Researcher: The target is an HPt domain-containing protein from Haliea, and its site is a mostly helical surface with a stretch of loop.

The target sequence is: MSTQRSVFDSDHLPRSLELEDWEVLADFYTTFLRQLEEFLKQAQATAPAMELEEQRHHAHKLGSSCRTVGAPALATLLEELENLCRCAADTDTRSRLLTEIVGLGADTHRAVASHLSTAGRG

The starting minibinder, 64 residues long, is: SVISREARIYLYYYLIKELKKLVKYYLRLKRRVRRTGEGAREVREVRAEIRELIRLIFEVGAAA

How do they meet?

Modeller: The structures are computed, not measured, so every effect on binding is a prediction. The binder's first helix meets target L17, E18, E23, V24 and F28. Its second runs past target E23 and D27 toward S64, with binder F58 against target F28, T31, F32, S65, T68 and V69. Each trial mutates the working design, meaning the best so far, and is compared with it.

Researcher: Does Y12->N with E59->R and A62->I improve binding?

Modeller: No, a regression is predicted. Binder A62 has a backbone hydrogen bond to target S64, whereas isoleucine only grazes S64 and T68. Binder position 12 loses a faint contact with target T68, and binder K20 stops packing against target E18. Position 59 has no steady contact either way. No single mutation can be blamed.

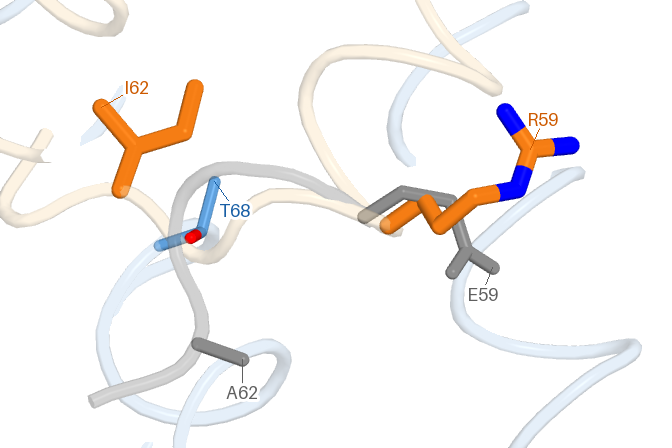
Binder A62->I and E59->R near target T68, with the old binder laid onto the new pose; old side chains are gray, new ones orange and target residues blue. Only one of the repeated predictions is pictured each time, with dashes for its possible hydrogen bonds; the text follows the consensus of the predictions, so the two can differ.

Researcher: What would you expect I16->L and A63->R to do to binding?

Modeller: Probably weaken it. Binder I16 rests against target L17, which leucine hardly reaches, so side-chain shape may matter here. The new arginine only brushes target H60, and binder K20 again loses its packing with target E18.

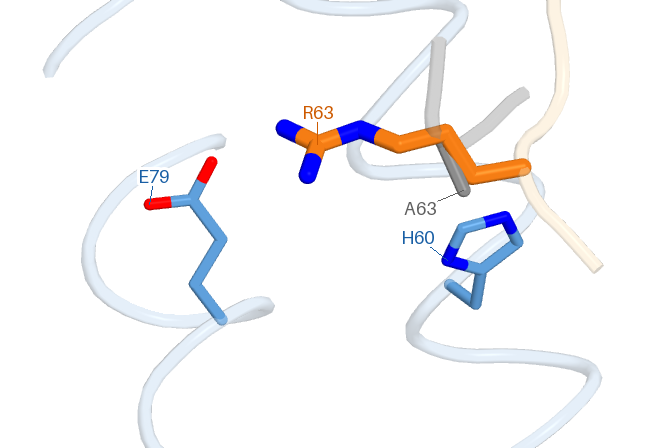
Binder A63->R with target H60 and E79.

Researcher: Is L27->Y with R47->E deleterious?

Modeller: Yes, it is predicted to be. The tyrosine turns a marginal contact with target D21 into packing and a hydrogen bond. However, binder R47 loses its salt bridges to target E23 and D27, and glutamate puts a negative charge beside E23. That repulsion plausibly outweighs the gain.

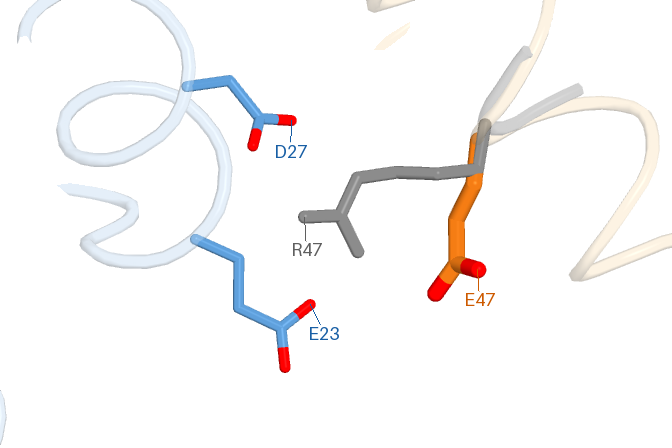
Binder R47->E with target E23 and D27.

Researcher: How would you classify K20->H, G61->E and A63->H together?

Modeller: Neutral for predicted affinity, so they are not kept. Binder H20 retains the hydrogen bond to the backbone of target L17 but lacks lysine's salt bridge to E18. Binder E61 keeps the backbone bond to target S64, and H63 skims target H60. Binder I16 loses its packing with target L17, and A62 its bond to target S64. The contacts don't explain why these losses cost so little.

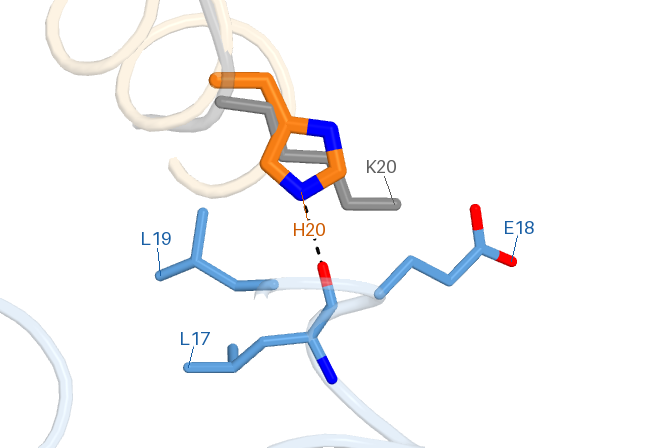
Binder K20->H with target L17, E18 and L19.

Researcher: Are I16->D, R47->K and R51->E bad news for binding?

Modeller: Yes, predicted binding suffers badly, and no reliable bound arrangement emerges. In the working design, I16 touches the hydrophobic target L17, while R47 and R51 both pair with target D27. Lysine keeps its position's charge, but the two new acids probably suit neither neighborhood.

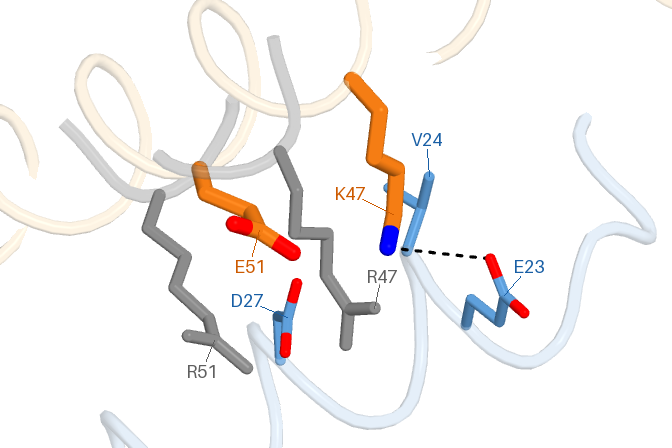
Binder R47->K and R51->E with target E23, V24 and D27.

Researcher: How does K20->F with I50->W and A62->Y rank against the working design?

Modeller: Below it in predicted binding. The tryptophan keeps target V24 and adds packing with E23 and a hydrogen bond to D27. The tyrosine exchanges the bond to target S64 for bonds to Q35, H60 and S65. Phenylalanine still touches target L17 but loses lysine's hydrogen bond there and its salt bridge to E18. That loss may contribute, though the many new contacts leave the result unexplained.

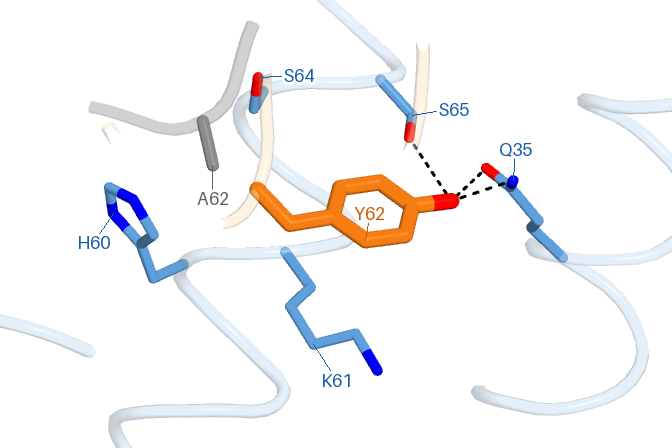
Binder A62->Y with target Q35, H60, K61, S64 and S65.

Researcher: Do Y12->F, R47->M and E59->Q make an improvement?

Modeller: No, a predicted regression. Binder positions 12 and 59 remain peripheral, while methionine only grazes target E23 and D27, where arginine forms salt bridges. Leaving those acids without a polar partner at binder position 47 is the likeliest cost.

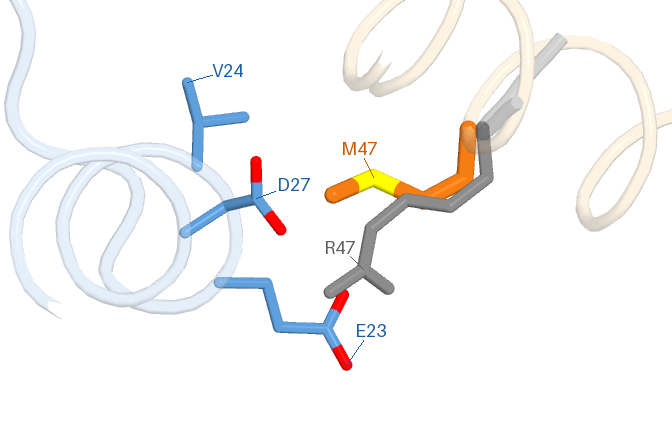
Binder R47->M with target E23, V24 and D27.

Researcher: What should K20->H, Y26->F and R47->H do to binding strength, if anything?

Modeller: Probably strengthen it, and this becomes the working design. Binder F26 trades tyrosine's hydrogen bond to target E23 for packing against E23 and V24. Binder H47 replaces arginine's salt bridges with a hydrogen bond to target D27. Binder H20 lets go of target E18 but still bonds to the L17 backbone, and binder K30 gains a salt bridge to target D21. The combination may fit this acidic patch better, but the credit cannot be divided.

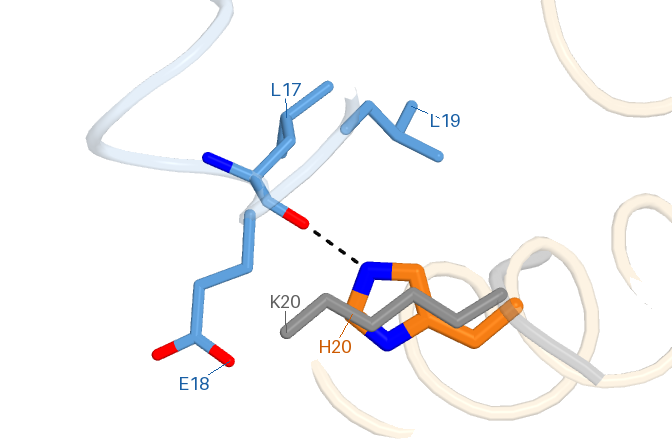
Binder K20->H with target L17, E18 and L19.

Researcher: Is the combination of L27->R, H47->R and I54->D deleterious?

Modeller: Yes, severely so in the prediction. Both arginines form salt bridges, R27 with target D21 and R47 with target E23 and D27. But binder I54 lies against target D27 and F28, and aspartate there brings a negative charge next to both an acid and an aromatic ring. That mismatch probably overwhelms the new bridges.

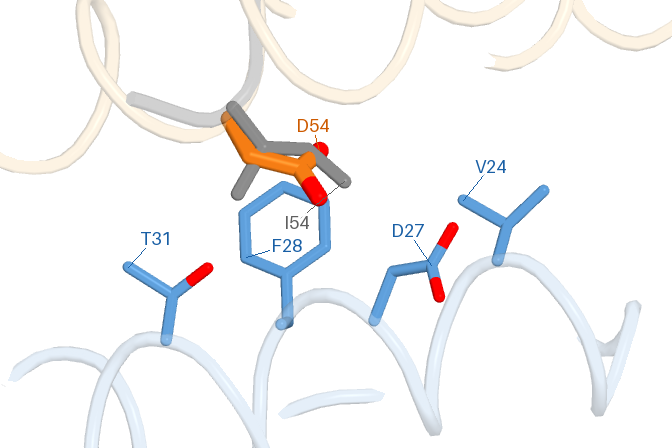
Binder I54->D with target V24, D27, F28 and T31.

Researcher: Is L19->R with F58->V bad news?

Modeller: Yes, predicted binding falls sharply, and the binder cannot be placed with confidence. Binder L19 and F58 both cover target F28 in the working design. Arginine would bring charge into that hydrophobic contact, and valine is probably too small to span the surface under the phenyl ring.

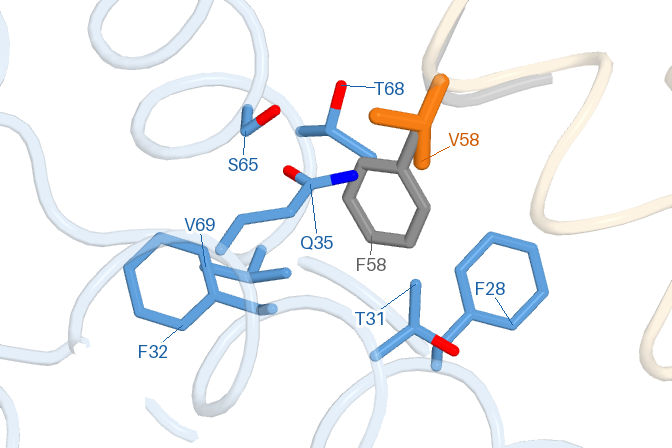
Binder F58->V, laid onto the earlier design's pose, with target F28, T31, F32, Q35, S65, T68 and V69.

Researcher: Where does L27->V with V43->A rank?

Modeller: Above the working design in predicted binding, so both mutations are carried forward. Valine packs against target D21, as leucine does by this stage, and binder position 43 has no steady contact before or after. Binder L19 gains packing with target L19. The smaller side chains may let the helices settle differently, but the direct contacts explain little.

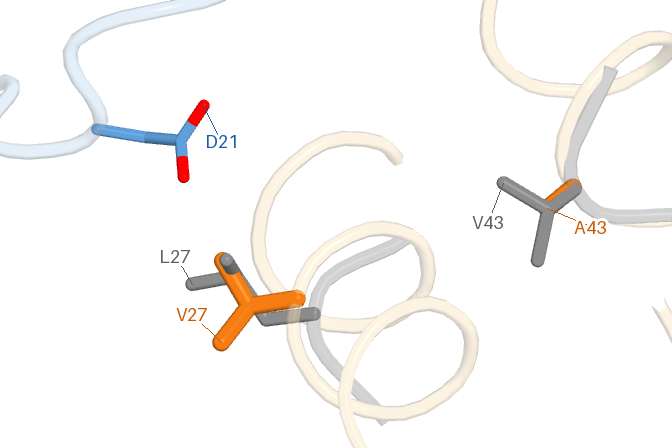
Binder L27->V and V43->A with target D21.

Researcher: Does I9->R with R55->E improve binding?

Modeller: No, predicted binding is neither better nor worse, and the working design stays. Neither original residue holds a steady contact. Binder E55 gains a salt bridge to target R34, perhaps worth little because charged groups give up favorable contact with water to pair.

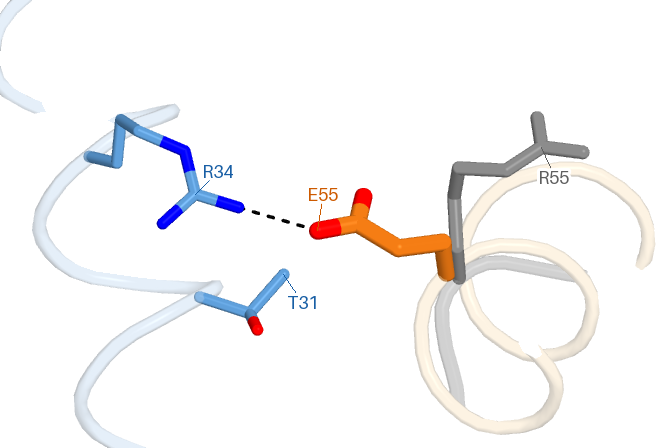
Binder R55->E with target T31 and R34.

Researcher: What do you expect from V23->R and F58->I?

Modeller: Probably much weaker binding, with no trustworthy pose. Binder V23 makes a small nonpolar contact with target V24, where arginine may be too long and polar. Isoleucine keeps binder position 58 hydrophobic but lacks the broad, flat ring. Either mutation could be responsible.

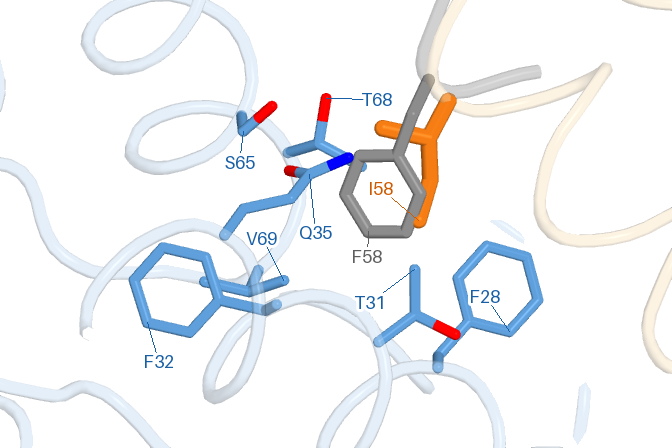
Binder F58->I with target F28, T31, F32, Q35, S65, T68 and V69.

Researcher: Are H20->L and F26->K deleterious?

Modeller: Yes, according to the prediction. Leucine touches target L19, but its side chain cannot hydrogen-bond to the L17 backbone. Lysine replaces packing against target E23 and V24 with salt bridges to D21 and E23. Meanwhile, binder V27 and K30 lose target D21, so the new charge may simply displace useful contacts.

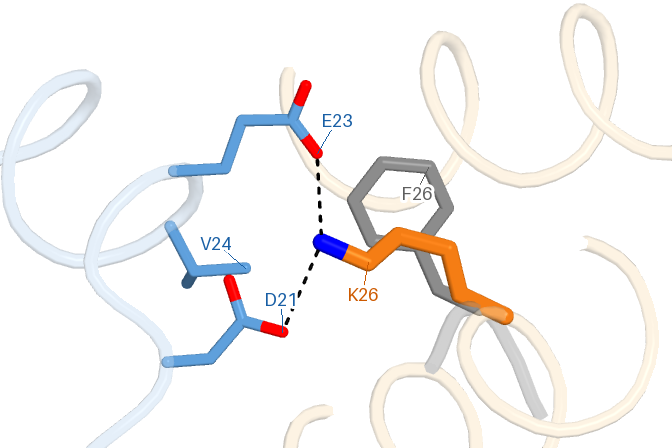
Binder F26->K with target D21, E23 and V24.

Researcher: Is E42->K with R55->E and A62->I affinity-enhancing, affinity-reducing or neutral?

Modeller: Neutral as modelled, so none is kept. Binder position 42 makes no steady contact, and E55 again pairs with target R34. Isoleucine gives up alanine's backbone bonds to target H60 and S64 and its packing with K61, only brushing S64 and T68. The gain and losses may cancel, or all may be minor.

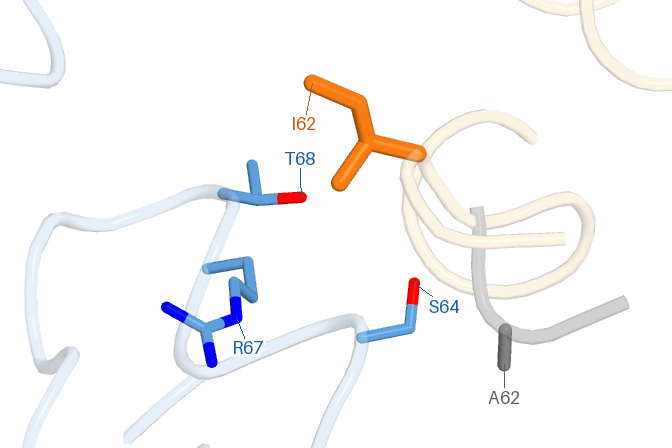
Binder A62->I with target S64, R67 and T68, the old binder laid onto the new pose.

Researcher: Do H20->V, F26->K and F58->Y spell trouble?

Modeller: Yes, predicted binding suffers greatly. Valine loses the bond to target L17, and lysine again pairs with target D21 and E23 as binder V27 and K30 lose D21. Tyrosine hydrogen-bonds to the backbone of target F28 but no longer packs against F32 and V69. The drop exceeds that for H20->L with F26->K, hinting that a hydroxyl suits this patch poorly, although position 20 differs too.

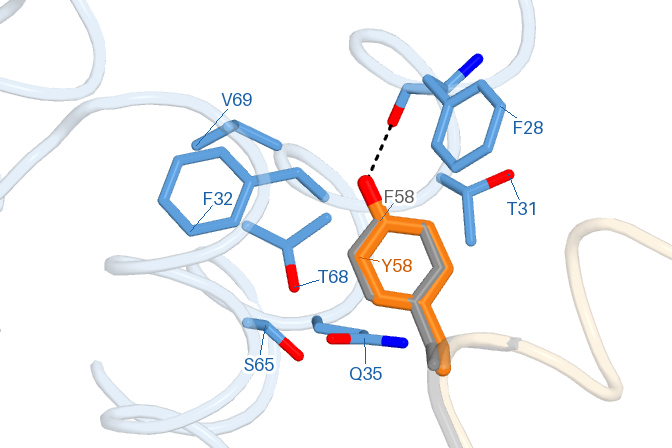
Binder F58->Y with target F28, T31, F32, Q35, S65, T68 and V69.

Researcher: How should K24->R with R55->E be ranked?

Modeller: Level with the working design in predicted binding, so nothing changes. Binder position 24 has no lasting contact with either side chain. The bridge from binder E55 to target R34 returns, and in none of its trials does it come with a net benefit.

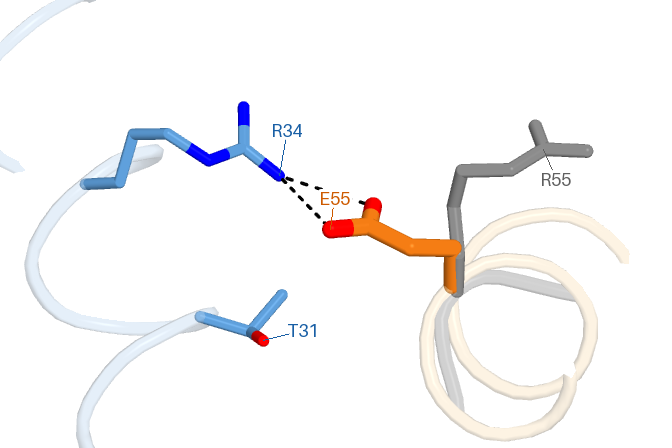
Binder R55->E with target T31 and R34.

Researcher: Is H20->K with K30->I an improvement?

Modeller: No, a large predicted regression. Binder K20 keeps the backbone bond to target L17 and recovers the salt bridge to E18. Isoleucine, however, loses both of binder K30's bridges, to target D21 and E23, and packing with target L19, D21 and V24 also lapses at other first-helix positions. Since lysine and histidine at position 20 look comparable in the earlier neutral combination, losing K30 is the likelier cause.

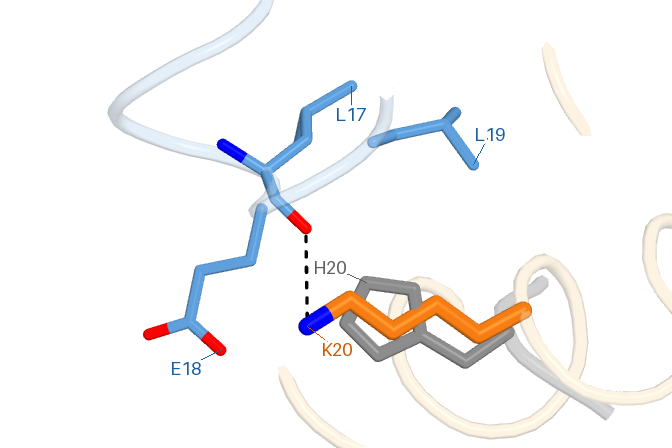
Binder H20->K with target L17, E18 and L19.

Researcher: Which design is best overall?

Modeller: The one carrying K20->H, Y26->F, L27->V, V43->A and R47->H. It is predicted to bind far better than the start, with a confidently modelled interface.

Its sequence is: SVISREARIYLYYYLIKELHKLVKYFVRLKRRVRRTGEGAREAREVHAEIRELIRLIFEVGAAA

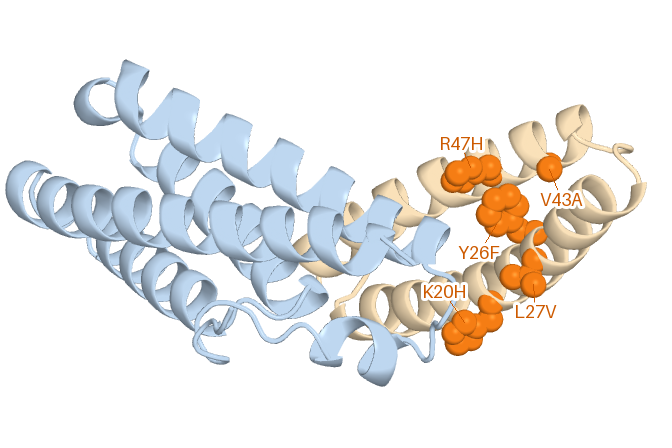
The whole final complex, with the target pale blue, the binder pale orange and side chains that differ from the start as orange spheres.

Researcher: What does this target want from a binder?

Modeller: The mutations come in groups, so individual preferences are inferences. The predictions favor a hydrophobic center, with binder L19, I54, I57 and F58 around target F28, binder V23 and I50 against target V24, and binder I16 against target L17. Phenylalanine looks best at position 58, as every trial replacing it fares far worse.

Around that center, they favor binder K30 bridging target D21 and E23, supported by nonpolar F26 and a compact V27. Binder R51 supplies a positive charge for target D27, while histidines at 47 and 20 hydrogen-bond to target D27 and the L17 backbone, respectively.

They disfavor acids facing target E23 or D27, charges in the hydrophobic center, and nonpolar side chains at binder positions 20, 30 and 47. Extra salt bridges do not reliably raise predicted affinity, especially when they come at the expense of packing.